A minibinder against a Roadblock/LAMTOR2 domain-containing protein

The target was a bacterial Roadblock/LAMTOR2 domain-containing protein.

Target sequence: MELQETQEYLKNNLSGFIACAVVDTEHGMPLVATSIDPNLDLSVPSGFFTEAFLAAVRAFEMTDWGVLREVLIPGDPNTVVMFSLKDGAYYQNICVSSKTPLGMVRAVFNKIRKDLEKELP

Starting binder sequence: GIEITEENKEENLRKLAEENGVPYEEVLEIYEKLEKKMKKVSDDIPTAQIAIPAGDHFYSLMRRFDLKTGKFKYYMKVYRKRRRRQ

Computed backbone of the complex, before any changes:
């Protein structure tokens, strides 16, 4: 499954889907992004989400709390989940309605995780 | 982003090249790669963005459905890569 197809899978299989992007943490830049909102430019917020993600990575690196797997940002009306990819070299950003069950987001994402990581340089 | 149309393609790609200090030929080559990738994006997705890193820059193409015209519009950006991840 190509990188772009993995993002379309998320859009088609997550109720309450708003937007998603795969982001290169070295550069804070989305490699691919998909949104149901025609007015949303996903490149603008990606720098801020990358700062948040890397801060969490660094916090786990400075402690014995283990390996960061995800960052969850529950908001109102929307929730963001950032799944670590290739040990934090990339992350998958997903924005959904806060009504969407988090377990659903994790289950749907895990169906494509391996395909997604194969497409990352 | 700068809008790319059939009419302004060369002009606006040259403008992006000049603004970012990169060769026009490189911008054109990467634009064509981005356009090919964008053609594979499903027509039912109102907003999609794809980026390619090259040299000190990222090149991105965004396809956005315009409600007023009922047509997709295309926008290109060129970014310098962030240097301070360390």
């Amino acid at each position: 499954m190509e990188l772009q197809e993995t993002q379309e899978y998320l859009k088609n299989n997550l109720s309450g889907f708003i937007a998603c992007a795969v982001v290169d943490t070295e550069h804070g830049m989305p490699l691919v992004a998909t949104s149901i909102d025609p007015n949303l430019d996903l490149s603008v917020p990606s720098g801020f989400f990358t700062e948040a993600f890397l801060a969490a990575v660094r916090a786990f690196e400075m402690t014995d709390w283990g390996v960061l797997r995800e960052v969850l940002i529950p908001g109102d009306p929307n929730t963001v989940v950032m799944f670590s990819l290739k040990d934090g070299a990339y992350y998958q950003n997903i924005c959904v309605s806060s009504k969407t069950p988090l377990g659903m987001v994790r289950a749907v994402f895990n169906k494509i995780r391996k395909d997604l990581e194969k497409e990352l340089p | 982003g700068i809008e790319i149309t059939e009419e302004n393609k060369e002009e606006n790609l040259r403008k992006l090249a000049e603004e970012n200090g990169v060769p026009y030929e490189e911008v054109l080559e990467i634009y064509e790669k981005l356009e090919k990738k964008m053609k594979k994006v499903s027509d039912d997705i109102p907003t999609a963005q794809i980026a390619i890193p090259a040299g000190d820059h990222f090149y991105s193409l965004m396809r956005r459905f315009d409600l007023k015209t009922g047509k997709f519009k295309y926008y290109m950006k060129v970014y310098r890569k962030r240097r301070r991840r360390q």

Every structure and binding outcome described here was predicted by computation, and none was measured.

Trial 1. The mutation S42P was made in a binder loop, and the predicted outcome for binding was a decline. The backbone of S42 had formed a hydrogen bond to target E8, whereas the proline variant could not be placed reliably on the target. Proline has no backbone NH to donate and restricts the shape of a loop, so it may have disturbed the local fit against E8. The starting design was kept.

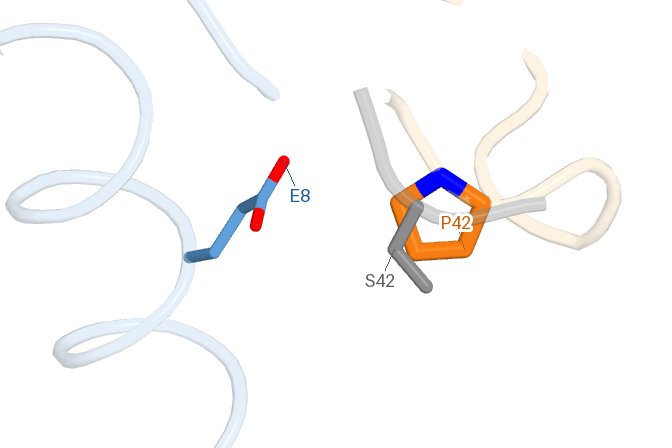
Binder mutation S42P beside target E8, with the old side chain in gray, the new one in orange and the target in blue. In every panel, a dashed line is a polar contact in that particular model; the discussion ignores those that don't recur across predictions.

Trial 2. Under K81N, predicted affinity for the target held about steady. K81, in the loop near the binder's C-terminus, had rested against target H27. Asparagine kept that contact and added a hydrogen bond to the same histidine. Such a bond may gain little when both partners could otherwise bond to water. The mutation was not carried forward.

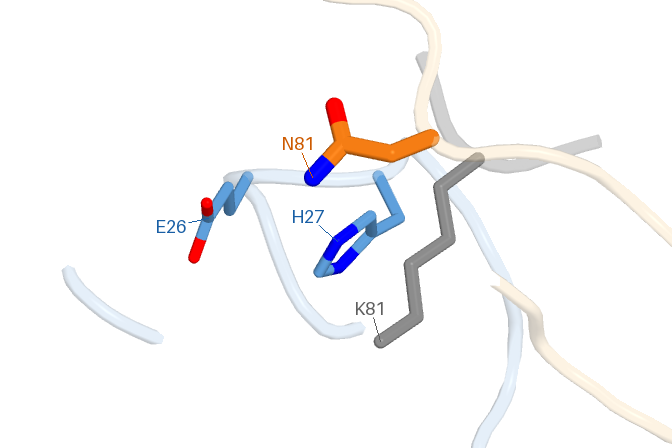
Binder mutation K81N, with target E26 and H27.

Trial 3. Introducing D44Y was predicted to lower binding. D44, in a binder loop, had made a salt bridge with target K11, and with tyrosine there the modelled binding arrangement became uncertain. Replacing a small acid with a large neutral ring removed the charge pairing, a plausible cause of the decline, although the added bulk could also have mattered. Aspartate stayed.

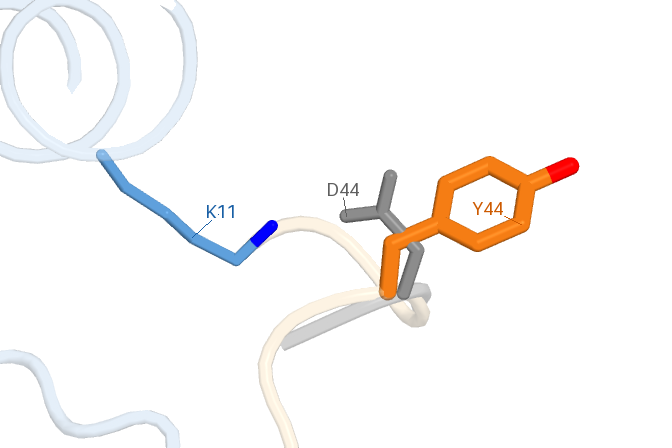
Binder mutation D44Y, with target K11.

Trial 4. With R64T, in the binder's second strand, the modelled complex stayed about as stable as before. R64 had lain against target P38 and donated a hydrogen bond to its backbone. Threonine preserved the bond but gave up the packing. Elsewhere, binder R85 no longer sat near the like-charged target R58. These changes may have been minor or may have offset each other, and the starting design remained the best so far.

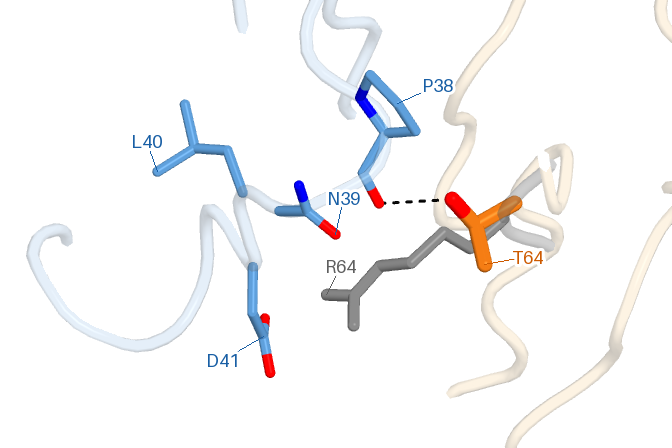
Binder mutation R64T, with target P38, N39, L40 and D41.

Trial 5. R84F appeared to help predicted binding greatly. R84, in the binder's C-terminal loop, had found no lasting partner. Phenylalanine settled against target H27 and G28 and the helix residues G47, T50, E51 and L54, while its backbone hydrogen-bonded to that of target E26. Glycines leave room for a flat ring to approach closely, which probably helped anchor the tail. Elsewhere in the binder, A51 gained packing with target L31, K81 lost its contact with target H27, and R85 was no longer near target R58. This variant became the best design so far.

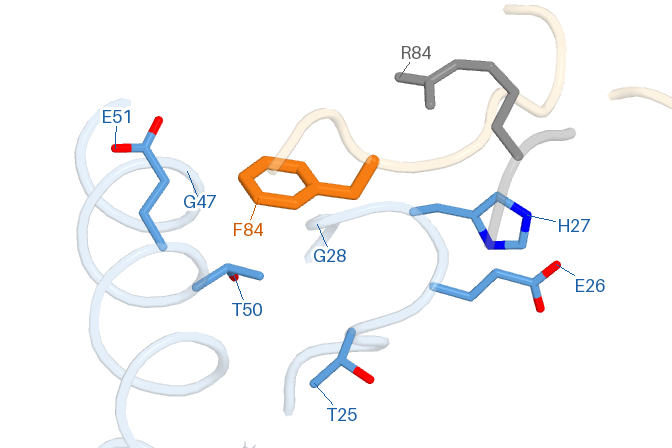
Binder mutation R84F, with the old binder laid onto the new pose, among target residues including E26, H27, G28, G47, T50 and E51.

Trial 6. Upon the mutation F65L, the complex was predicted to form about as readily as with the best design so far. F65, in the binder's second strand, had only grazed target P38, and leucine did the same. The choice between these hydrophobic side chains seemed to matter little at the edge of the interface. F65 was retained.

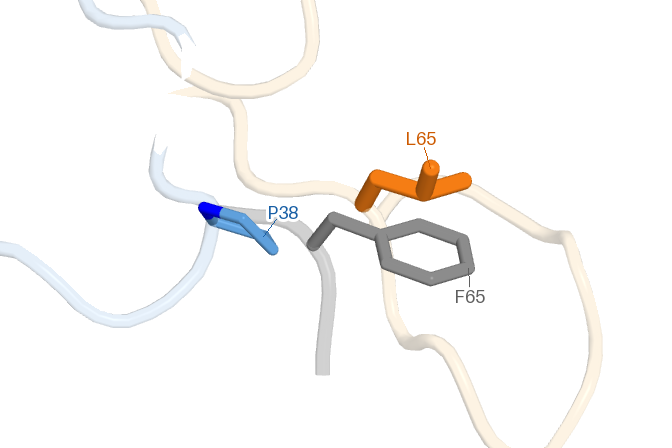
Binder mutation F65L, with target P38.

Trial 7. The binder's first strand received Q49N, and the outcome was a large decline in predicted binding. Q49 had shared a backbone hydrogen bond with target A33, as part of a pairing between binder and target strands. The asparagine variant gave no dependable arrangement on the target. Its amide sits one carbon closer to the backbone and it generally favors strands less than glutamine does, so it may have unsettled that pairing. The mutation was dropped.

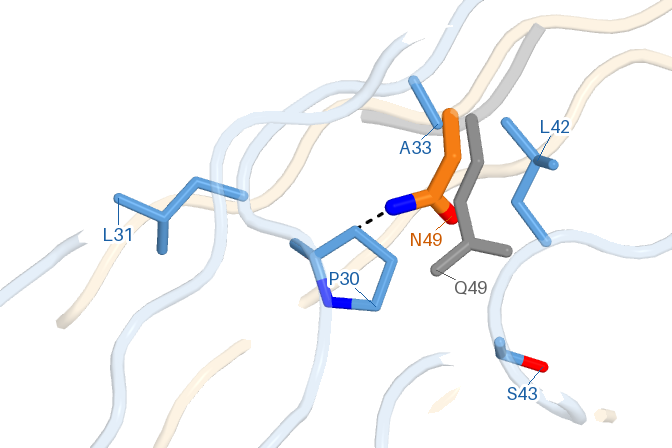
Binder mutation Q49N, with target P30, L31, A33, L42 and S43.

Trial 8. Under Q49L, computed affinity for the target went up. Leucine kept the backbone hydrogen bond to target A33 and added side-chain packing against target P30, L42 and S43. Taken with the asparagine result, this suggested that the position needed a residue comfortable in a strand, and did better still when that residue could cover the largely nonpolar patch alongside. Q49L joined R84F in the best design so far.

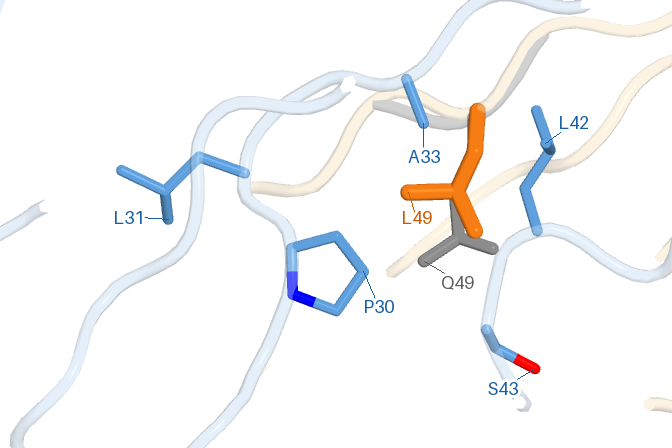
Binder mutation Q49L, with target P30, L31, A33, L42 and S43.

Trial 9. Introducing S42K was predicted to lower binding sharply. Where the backbone of S42 had bonded to target E8, the lysine variant had no reliable placement from which to read contacts. Lysine has a backbone NH and a charge opposite to that of E8, so a missing donor could not explain both this result and that of S42P. A shared explanation might be that this loop needed serine's small size or backbone preferences. Serine stayed.

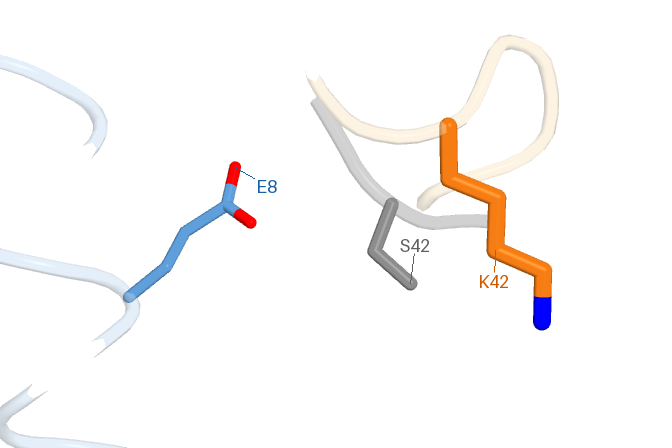
Binder mutation S42K beside target E8, with the variant laid onto the earlier design's pose.

Trial 10. Owing to F84P, the modelled complex weakened. Proline made no persistent contact with the target, so the ring's packing across the target loop and helix was gone, along with the backbone hydrogen bond to target E26. Binder R82 came to lie against target H27, which apparently did not compensate. This supported the idea that F84 anchored the tail, and it was kept.

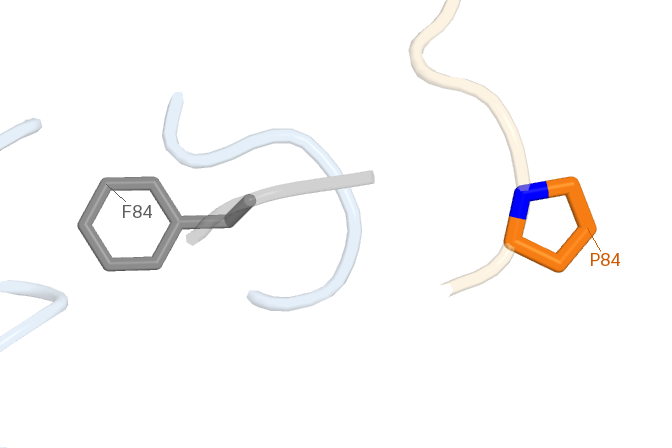
Binder mutation F84P, with the old binder laid onto the new pose and no target residue near enough to draw.

Trial 11. M62Q, in the binder's second strand, appeared to help predicted binding. Methionine had only brushed target D41 and L42. Glutamine packed against both and formed hydrogen bonds to D41 and to the backbone of L42. An amide can both donate and accept such bonds, which probably suited this target loop. Although binder R64 lost its bonds to the backbone of target P38 and N39, M62Q was carried forward with Q49L and R84F.

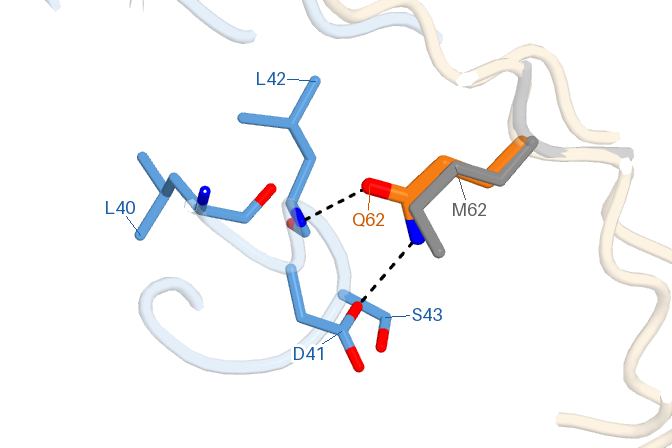
Binder mutation M62Q, with target L40, D41, L42 and S43.

Trial 12. Upon the mutation R64L, the complex was predicted to form less readily. By this point R64 made only glancing contact with target P38, L40 and D41, and leucine lightly touched P38 and L40. Nearby, binder Q62 lost its packing on target L42, so the cost may have been indirect. Threonine had been tolerated at position 64, hinting at a preference for polar residues, but that trial used an earlier design. Arginine remained.

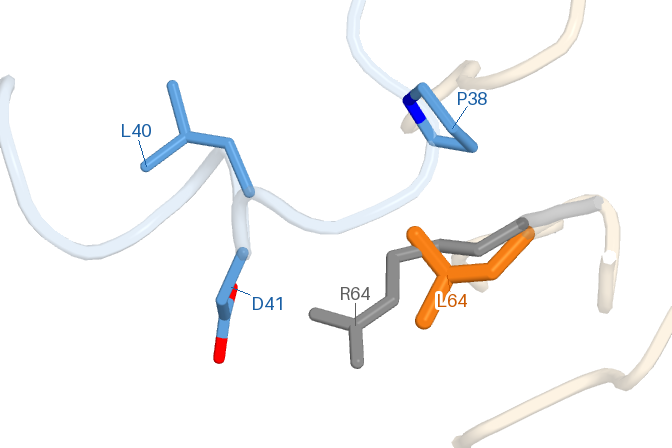
Binder mutation R64L, with target P38, L40 and D41.

Trial 13. The mutation F84H was made in the binder's tail, and predicted binding declined. Histidine held no stable contact with the target, losing both the packing of F84 and its backbone bond to target E26. A ring alone therefore seemed insufficient. Of the four residues seen here, only phenylalanine engaged the site, probably because it was large, flat and nonpolar at once. The best design so far was unchanged.

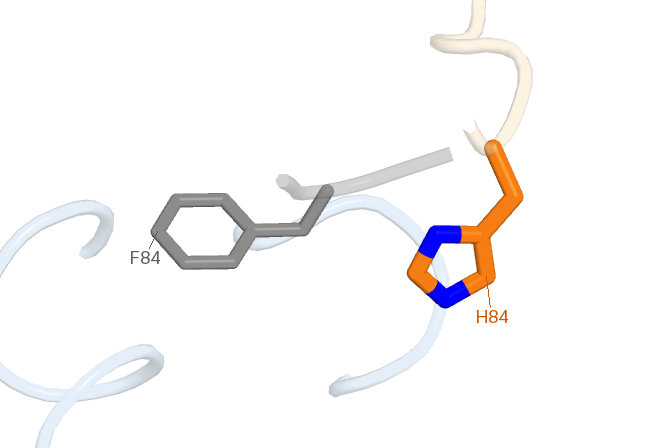
Binder mutation F84H, with the old binder laid onto the new pose and no target residue within drawing range.

Trial 14. Under R85H, expected affinity for the target stayed roughly level. Neither arginine nor histidine kept a steady partner from this position in the binder's tail. Binder T47 gained packing against target S35 and binder R83 formed a salt bridge with target E26, but these additions brought no clear benefit. The mutation was not adopted.

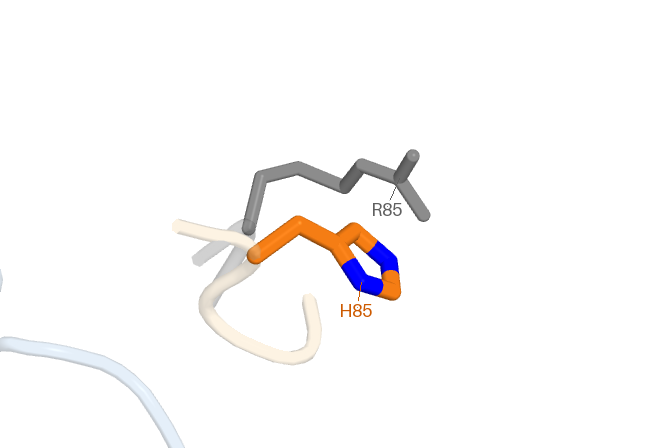
Binder mutation R85H, with no target residue close enough to be shown.

Trial 15. Introducing V41R was predicted to lower binding substantially. V41, in the loop after the binder's second helix, had leaned on target Q4. Arginine kept that contact and added a salt bridge with target E8, so the contacts alone did not explain the loss. One possibility is that the long, charged side chain disturbed the neighboring binder residues S42 and I45, which also used E8. Valine was retained.

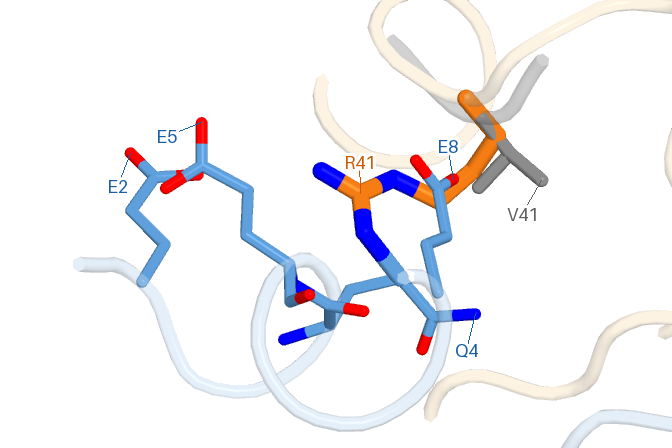
Binder mutation V41R, with target E2, Q4, E5 and E8.

Trial 16. With Y79A, in the binder's third strand, the modelled complex held together about as well as before. Tyrosine had packed against target M29, which alanine scarcely reached, and binder K77 lost a hydrogen bond to target S43. Meanwhile, binder T47, P53 and F58 gained packing with target S35, L31 and D24, respectively. Either those gains compensated or the ring had contributed little. Y79 stayed.

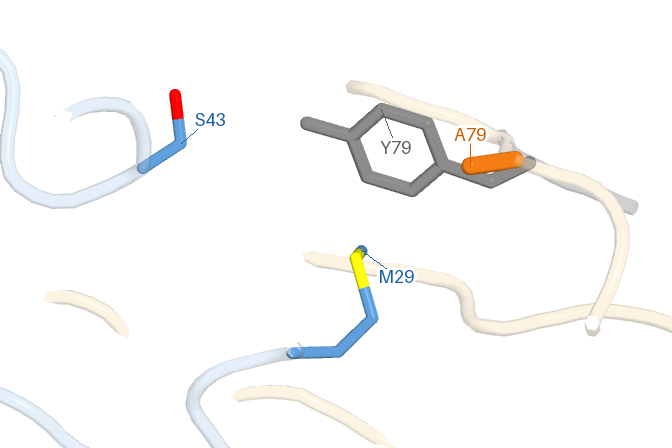
Binder mutation Y79A, with target M29 and S43.

Trial 17. R83S appeared roughly neutral for predicted binding. In the binder's tail, arginine and serine alike only skimmed target E26 and H27. Although this position adjoined F84, neither its length nor its positive charge seemed important to the interface. The mutation was not carried forward.

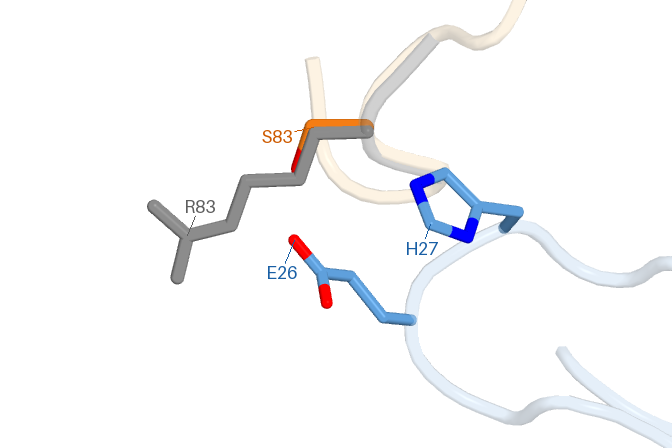
Binder mutation R83S, with target E26 and H27.

Trial 18. Upon the mutation I45G, the complex was predicted to form less readily. From its binder loop, I45 had fitted against E8 and K11 in a target helix and T34 in a target strand. Glycine kept only a faint contact with K11. Binder T47 gained hydrogen bonds to target T34 and S35 and packing with target P38, but the lost bulk, and perhaps a looser loop, seemed to outweigh them. Isoleucine was kept.

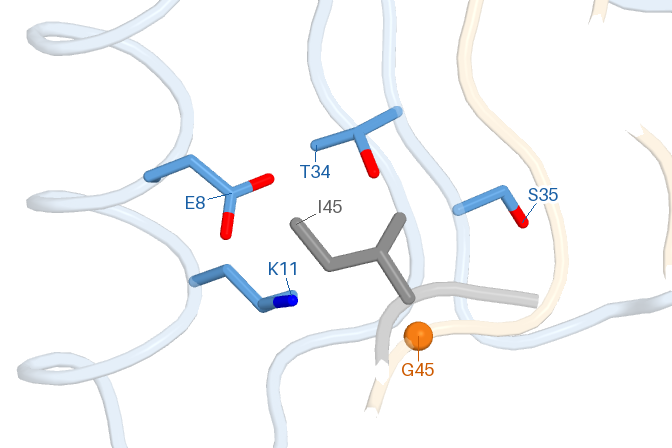
Binder mutation I45G, with target E8, K11, T34 and S35.

The best design overall carried Q49L, M62Q and R84F. It was predicted to bind far better than the starting design, and its interface was modelled with confidence.

Final binder sequence: GIEITEENKEENLRKLAEENGVPYEEVLEIYEKLEKKMKKVSDDIPTALIAIPAGDHFYSLQRRFDLKTGKFKYYMKVYRKRRFRQ

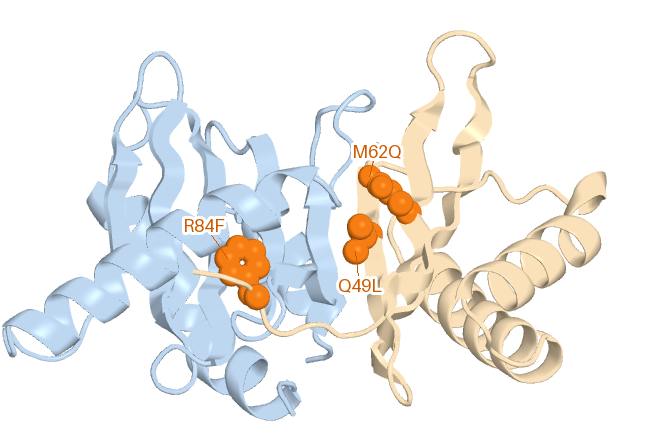
The whole final complex, with the target in pale blue, the binder in pale orange and the side chains that differ from the start as orange spheres.

For this target, the predictions favored a binder strand paired with a target strand, with binder T47, L49 and A51 bonded backbone to backbone with target S35, A33 and L31. Around that pairing they favored a nonpolar, strand-compatible leucine at binder position 49 against target P30 and L42, and a hydrogen-bonding glutamine at 62 beside target D41 and L42. The largest predicted gain came from phenylalanine at 84, lying against the target's H27 loop and the helix bearing G47 to L54. Arginine, histidine and proline did not substitute for it.

The predictions also favored preserving the binder loop facing target Q4, E8 and K11, with compact valine at 41, small serine at 42, an acid at 44 and a hydrophobic side chain at 45. They argued against arginine at 41, lysine or proline at 42, tyrosine at 44, glycine at 45, asparagine at 49 and leucine at 64. Binder positions 65, 79, 81, 83 and 85 each tolerated the one substitution tried, and an extra hydrogen bond or salt bridge did not by itself guarantee better predicted binding.